The target is a bacterial DUF559 domain-containing protein.

Target sequence: MSRLASQFERLWALHRGPALTKEVTFYPGRRFRFDYAHQAINGFKAAIELDGGVFVGGRHSRGMGQVRDAEKGRLAAYSGWNVIHFTSKCLTLENIKQAVEWFWKKIKERA

Starting nanobody, numbered sequentially along its chain: DVQLQASGGGSVQAGGSLRLSCVASQNVFSANLVGWYRQVPGSQRERVALIILGDLYYAGSVEGRFTISRDNAKNSIYLQMNNLKPEDSAVYYCRADDQRVYWGQGTQVTVSS

In silico complex, binder last:
């Protein structure tokens, strides 16, 4: 488990976020996976993506990585997924608190 | 490891009542999302009654007839089912969301005309 993933899971638990499933595939015939996803209640679909390597010039910030990320984003949107992204700079107590509050609000709206 | 044990199902005539119980081996029913689902063969498992952040939510088809309750001292949730109809026949599953999703094994409810 990466340092970013460990920190996310700790902050999510600290704020009592709803249960999440790891490494979730979402599109038949493709290998795209979300790092975390909420188990749907009445069609509410939400996922978390941890974007490590953005600030170190990794393979995903170049050419084919950007093309795959764009396709993944389109297919997630077409499939009705709300995808929330965190980088190492935005993985903060306040941003996690906001995400947790948003998740519970949406879960309650669809209950 | 957490175990949820559902019980109280059975056969009743239409218009009758049943009370389902779900007992957890640990304190997981103080969680922010707990409740009951049901499933008929060939269909997806559907929400029946939930407690979310202390508020109660019911499927429209059971509202006014079913009542969910929680007793944290007994690590239990309950479903009182009144004025039962044949379309309420299903396997009923309890659920708790406490960092993980926990499910009970199910209890069968069968309502005869």
């Amino acid at each position: 488990m990466s340092r970013l993933a460990s920190q996310f899971e700790r902050l999510w638990a600290l704020h009592r976020g709803p249960a999440l499933t790891k490494e979730v595939t979402f599109y038949p015939g493709r290998r795209f996976r979300f790092d975390y996803a909420h188990q749907a209640i009445n069609g509410f679909k939400a996922a978390i993506e941890l974007d490590g390597g953005v600030f170190v010039g990794g393979r995903h910030s170049r050419g084919m990585g950007q093309v795959r990320d764009a396709e993944k984003g389109r297919l997630a949107a077409y499939s009705g997924w709300n995808v929330i992204h965190f980088t190492s700079k935005c993985l903060t107590l306040e941003n996690i608190k906001q995400a947790v509050e948003w998740f519970w609000k949406k879960i309650k709206e669809r209950a | 490891d957490v175990q949820l044990q559902a019980s109280g199902g059975g056969s009743v005539q239409a218009g009758g009542s049943l009370r389902l119980s779900c007992v957890a081996s640990q304190n997981v029913f103080s969680a922010n999302l707990v409740g009951w689902y049901r499933q008929v063969p060939g269909s997806q498992r559907e929400r029946v009654a939930l407690i979310i952040l202390g508020d109660l939510y019911y499927a429209g088809s059971v509202e006014g007839r079913f009542t969910i309750s929680r007793d944290n001292a007994k690590n239990s949730i309950y479903l009182q089912m009144n004025n039962l109809k044949p379309e309420d026949s299903a396997v009923y599953y309890c659920r708790a969301d406490d960092q993980r999703v926990y499910w009970g094994q199910g209890t069968q409810v069968t309502v005869s005309s």

All structures and binding effects described here come from computer predictions, not laboratory measurements.

## Variant 1

Q: Which binds more strongly, Leu33Lys + Arg95Lys or the starting nanobody, our first working design?

A: The working design, by a wide predicted margin. Binder Leu33 rests on target Trp104, while Arg95 grazes target Gln39 and Ile41. The variant has no reliable pose, so neither change can be singled out. Both are dropped.

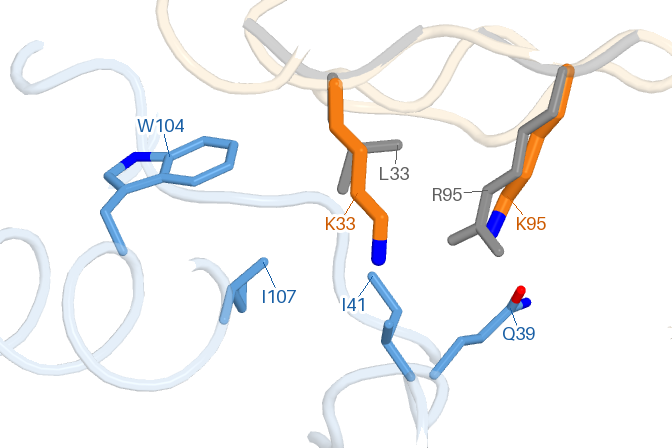
Leu33Lys + Arg95Lys overlaid on the earlier pose near target Gln39, Ile41 and Trp104, with old side chains gray, new ones orange and target residues blue. Dashes in these pictures mark polar contacts in a single prediction; the description keeps to bonds found in a majority of the models.

## Variant 2

Q: Does Ile52Val + Asp97Trp outperform the working design?

A: No, predicted binding is far weaker. Ile52 lies against target Trp104, Ile107 and Lys108, and Asp97 against target Ala19. The variant cannot be placed confidently; trimming one side chain or enlarging the other may spoil the fit.

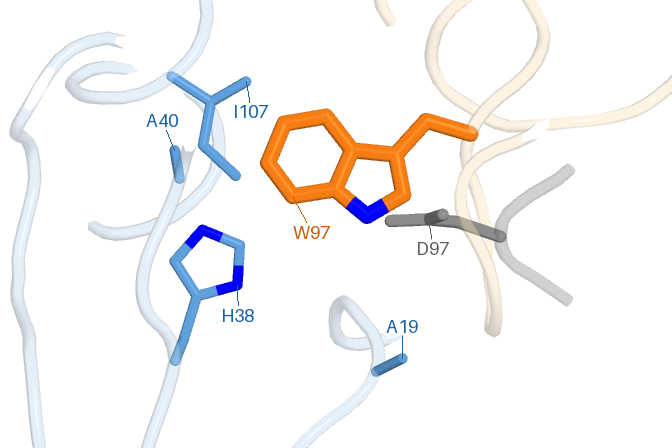
Asp97Trp near target Ala19, His38, Ala40 and Ile107.

## Variant 3

Q: How does Leu33Ile + Leu53Pro stack up against the working design?

A: Far behind in predicted binding. Both leucines touch target Trp104, and Leu53 also meets target Lys108. The new pose is uncertain, but isoleucine's branching or proline's rigid backbone could disturb this patch.

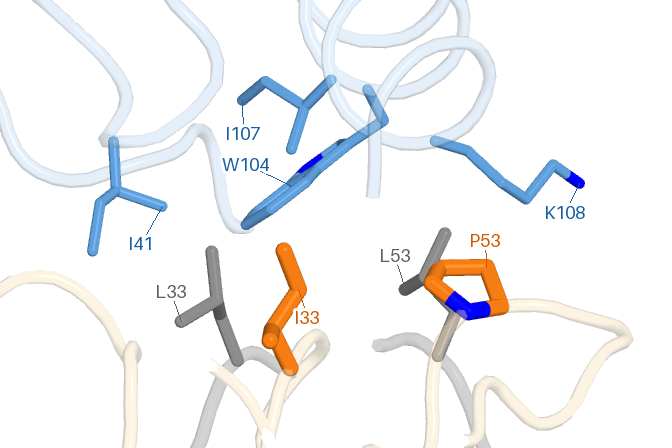
Leu33Ile + Leu53Pro near target Trp104, Ile107 and Lys108.

## Variant 4

Q: Which way does binding move with Leu53Ser?

A: Downward, the model predicts. No dependable pose emerges, though serine may be too short to cover target Trp104 and Lys108 as leucine does.

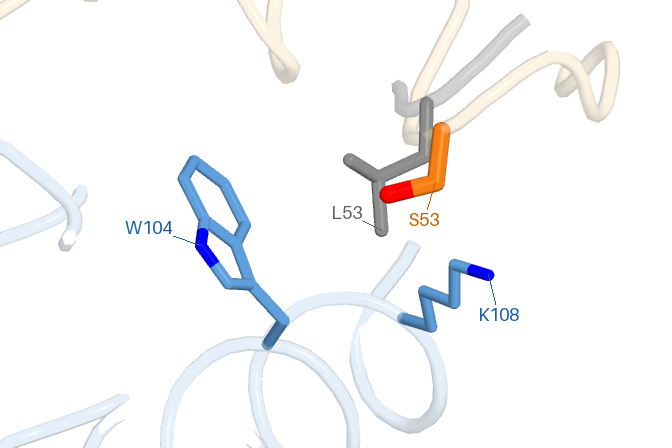
Leu53Ser beside target Trp104 and Lys108.

## Variant 5

Q: Rank Tyr57Pro against the working design: which binds more strongly?

A: The working design is predicted to be much stronger. Tyr57, in CDR2, leans on target Lys108 and Ala111. Proline removes the aromatic ring and constrains the backbone, perhaps explaining why the variant finds no convincing pose.

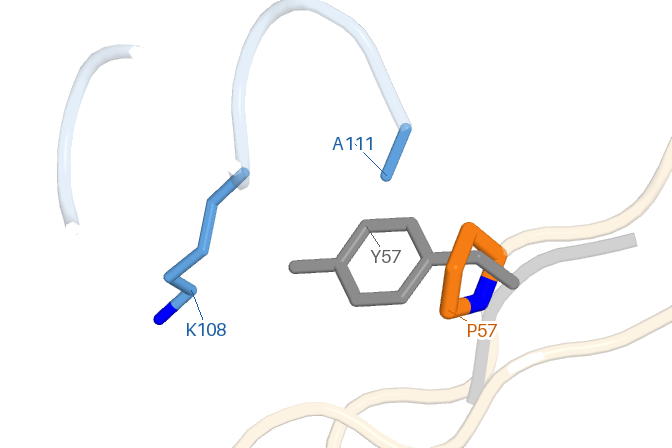
Tyr57Pro overlaid on the earlier pose, with target Lys108 and Ala111.

## Variant 6

Q: Is it fair to say that Leu53Ile + Asp55Asn beats the working design?

A: No, it is expected to bind far less well. Leu53 contacts target Trp104 and Lys108, and Asp55 just reaches that lysine. Altered shape or lost negative charge could matter, but the new placement is unresolved.

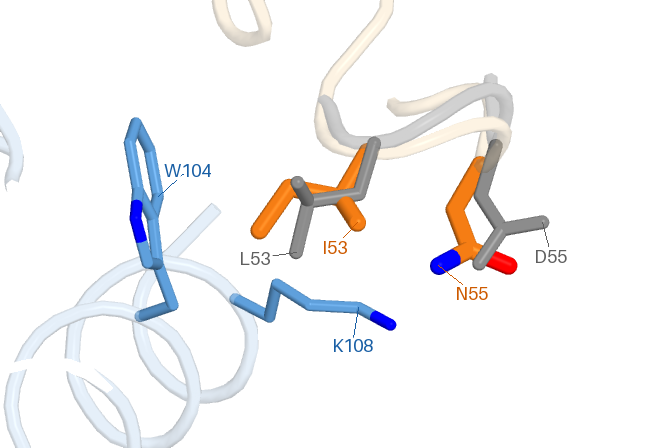
Leu53Ile + Asp55Asn overlaid on the earlier pose, with target Trp104 and Lys108.

## Variant 7

Q: How does Tyr57Gln compare with the working design?

A: It trails badly in the prediction and has no trustworthy pose. With flexible glutamine faring as poorly as proline, tyrosine's broad ring probably matters against target Lys108 and Ala111.

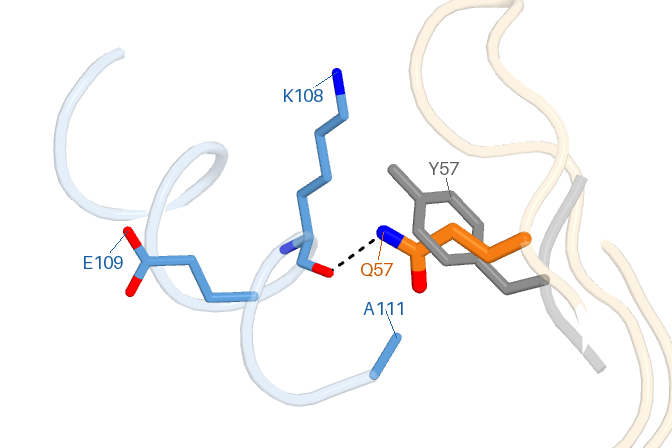
Tyr57Gln near target Lys108, Glu109 and Ala111.

## Variant 8

Q: In which direction does Val101Leu move binding?

A: Upward in the prediction, making this the working design. In CDR3, valine sits against target Gln39, whereas leucine only brushes target Ala19. Hydrogen bonds appear elsewhere: from the binder's Ser30 backbone to target Arg16, and from binder Asn32 and Asp97 to the backbones of target Arg16 and Ala19, respectively. The benefit may come from resettled loops.

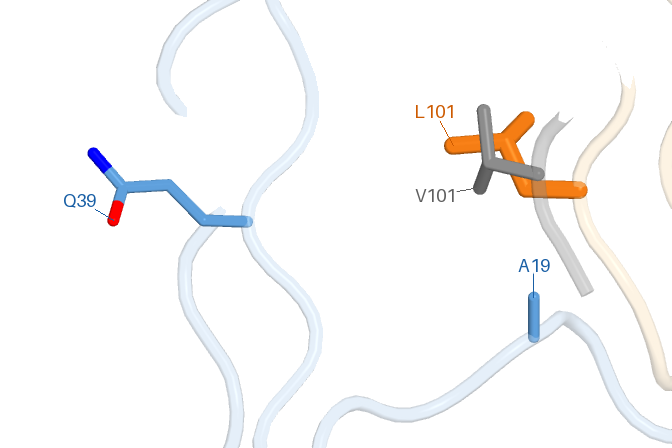
Val101Leu with target Ala19 and Gln39.

## Variant 9

Q: Which is the stronger binder, Asn32Tyr or the working design?

A: The model heavily favors the working design. Asn32, in CDR1, bonds to the target's Arg16 backbone and touches its Trp104. Tyrosine may be too bulky to do the same, although its position is uncertain.

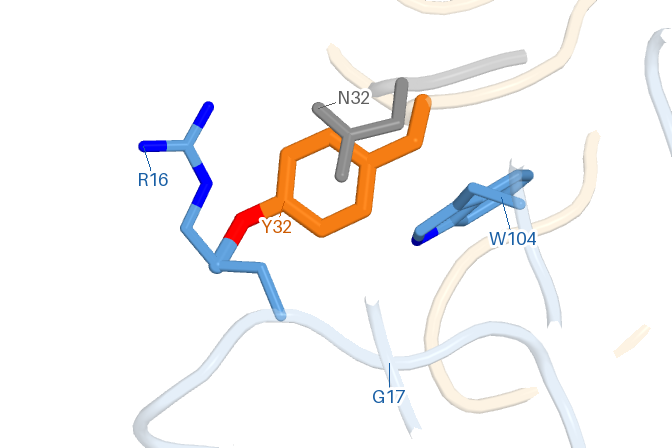
Asn32Tyr near target Arg16, Gly17 and Trp104.

## Variant 10

Q: Does Asp97Gly improve on the working design?

A: No, computed binding falls sharply. Asp97 lies against target Pro18 and hydrogen-bonds to the target's Ala19 backbone. Glycine has no side chain for either job, which may explain the lack of a reliable pose.

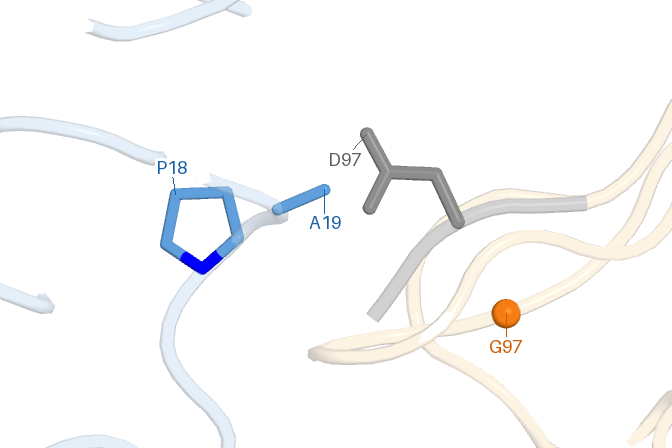
Asp97Gly beside target Pro18 and Ala19.

## Variant 11

Q: Where does Leu101Phe stand against the working design?

A: Far behind, as modelled. Phenylalanine presses on target Ala19 and His38, where leucine only skims Ala19. The added contact does not explain the loss.

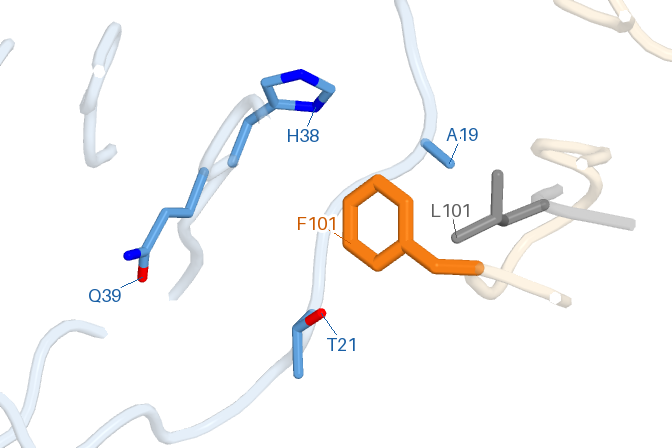
Leu101Phe near target Ala19, Thr21, His38 and Gln39.

## Variant 12

Q: Which way does Asp98Ser shift binding?

A: Predicted binding drops. Asp98's salt bridge to target Arg16 gives way to a faint contact with target Ala19. Binder Ser30 and Asp97 also lose their hydrogen bonds, and Asp55 its salt bridge to target Lys108, suggesting a wider rearrangement.

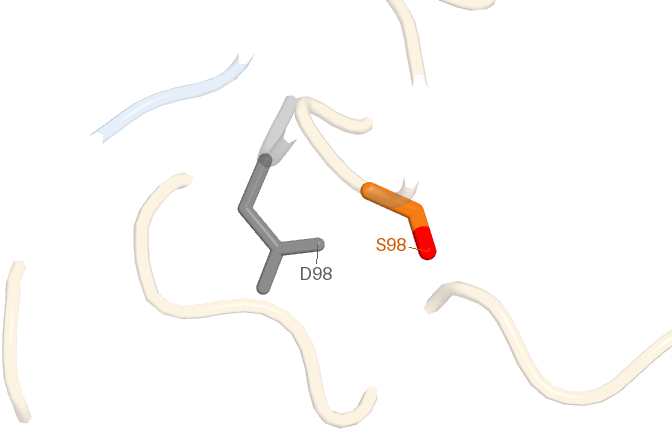
Asp98Ser with the old binder overlaid on the new pose and no target residue close enough to draw.

## Variant 13

Q: Rank Leu53Gln against the working design: which binds more strongly?

A: The variant is predicted to be stronger and becomes the working design. Glutamine keeps leucine's contact with target Trp104 while lying against target Lys108 and hydrogen-bonding to it. Its length and polar tip plausibly serve both neighbors, a reach that serine lacks.

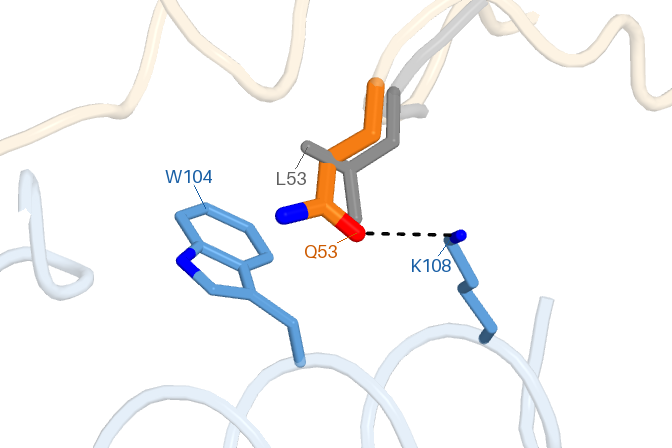
Leu53Gln beside target Trp104 and Lys108.

## Variant 14

Q: Does Asn32Gly + Arg100Val outperform the working design?

A: No, it underperforms in the model. Gly32 loses the bond to the target's Arg16 backbone and scarcely reaches its Trp104. Binder position 100 grazes target Ala19 either way, and Asp97 gains packing there. Losing Asn32 is the likelier cause, though it is not tested alone.

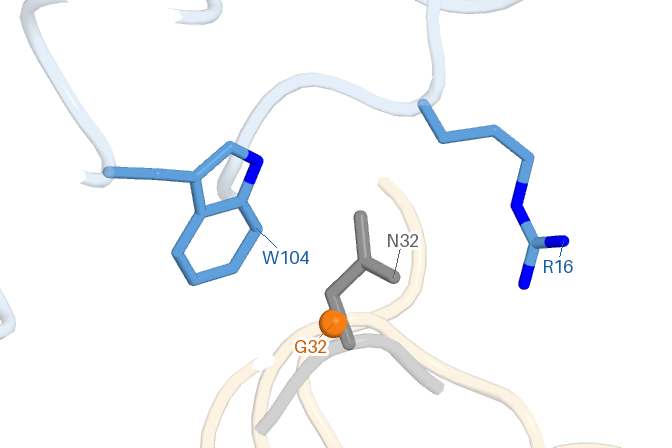
Asn32Gly with target Arg16 and Trp104.

## Variant 15

Q: How does Leu33Arg + Gln99Phe stack up against the working design?

A: Ahead in predicted binding, so both changes are kept. Arg33 retains contact with target Trp104, adds target Ile107 and hydrogen-bonds to target His38. Phe99 gives up glutamine's bond to the target's Ala13 backbone, but covers its Glu9, Trp12 and Ala13 and bonds backbone to backbone with its Gly17. Binder Asp97 gains packing on target Ala19, while Gln53 loses packing on target Lys108. Either change, or both, could supply the gain.

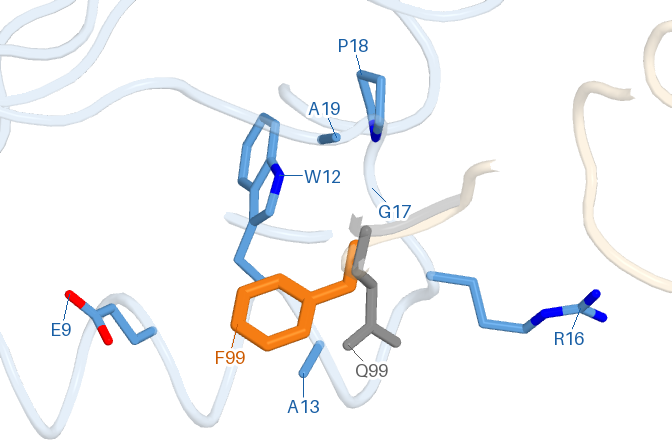
Gln99Phe near target Glu9, Trp12, Ala13 and Gly17.

## Variant 16

Q: In which direction does binding move with Asp97Asn?

A: Steeply downward, by prediction. Asparagine keeps the hydrogen bond to the target's Ala19 backbone but no longer packs against that residue. So small a difference hardly explains the drop; the negative charge may matter.

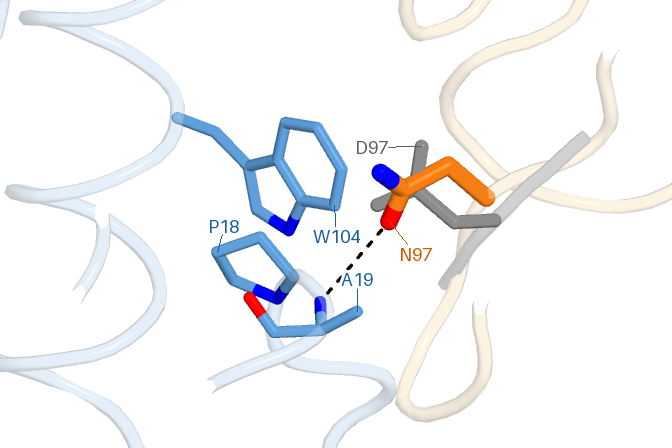
Asp97Asn near target Pro18, Ala19 and Trp104.

## Variant 17

Q: Which binds more strongly, Arg33Met or the working design?

A: The working design, according to the model. Methionine still covers target Trp104 and Ile107 but loses the hydrogen bond to target His38, suggesting that arginine's polar tip contributes.

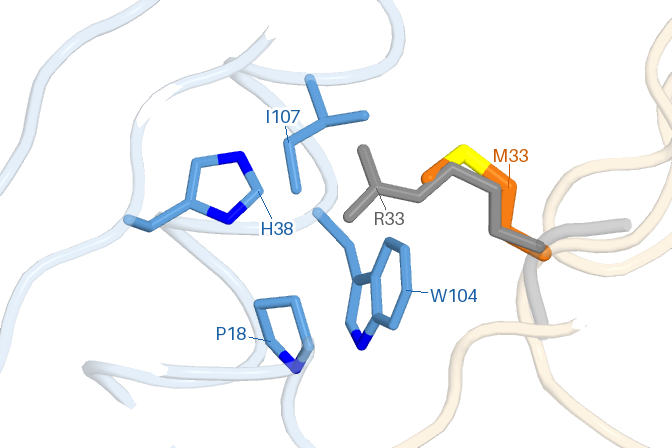
Arg33Met near target His38, Trp104 and Ile107.

## Variant 18

Q: Is it fair to say that Asp98Gly + Leu101Ala beats the working design?

A: Yes, predicted binding improves, and both changes carry forward. Gly98 gives up packing and a salt bridge with target Arg16 and only skims target Gly17 through Ala19. Ala101, like leucine, brushes target Ala19.

Binder Phe99 trades its contacts with target Ala13 and Gly17 for packing on target Phe8 and a backbone hydrogen bond with target Leu20, while Asn32 settles against target Arg16. Glycine may let CDR3 bend as serine cannot, but the smaller residue at 101 could also be responsible.

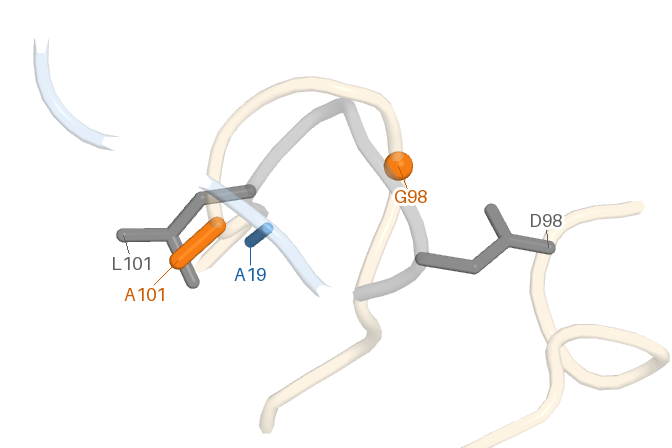
Asp98Gly + Leu101Ala near target Ala19, with the old binder overlaid on the new pose.

## Variant 19

Q: How does Asp97Phe compare with the working design?

A: It falls far behind in the prediction, with no credible pose. Asp97 nestles against target Ala19 and bonds to its backbone, a role that a large nonpolar ring is unlikely to fill.

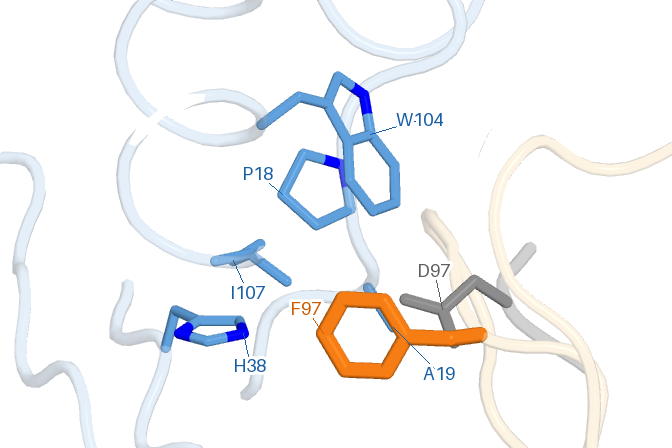
Asp97Phe overlaid on the earlier pose, near target Pro18, Ala19, His38 and Trp104.

## What the target favors

The best design is variant 18, which carries Leu33Arg + Leu53Gln + Asp98Gly + Gln99Phe + Val101Ala. It is predicted to bind far better than the start, with a confidently modelled interface.

Final sequence: DVQLQASGGGSVQAGGSLRLSCVASQNVFSANRVGWYRQVPGSQRERVALIIQGDLYYAGSVEGRFTISRDNAKNSIYLQMNNLKPEDSAVYYCRADGFRAYWGQGTQVTVSS

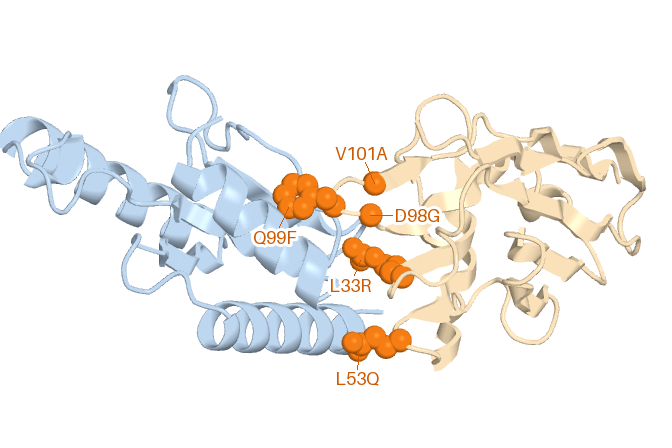
The final complex, with the target pale blue, the binder pale orange and side chains that differ from the start as orange spheres.

Around target Trp104, Ile107 and Lys108, the predictions favor long side chains that both pack and hydrogen-bond: binder Arg33 and Gln53. Binder Ile52 and Tyr57 add nonpolar and aromatic surface, and Asp55 pairs with the lysine's charge.

Along the target's loop from Arg16 to Leu20, they favor hydrogen bonds to the backbone, notably from compact binder Asn32 and Asp97. The preferred CDR3 also sets aromatic Phe99 against target Phe8, Glu9, Trp12, Leu20 and Tyr36, with small residues at 98 and 101, although these three are tested only in paired changes. Binder framework residues Tyr37, Arg45 and Trp103 surround target Ile41.

The predictions disfavor replacing binder Asp97, even with asparagine, removing the Tyr57 ring, shortening position 53 to serine, or placing an aromatic ring at 32 or 101.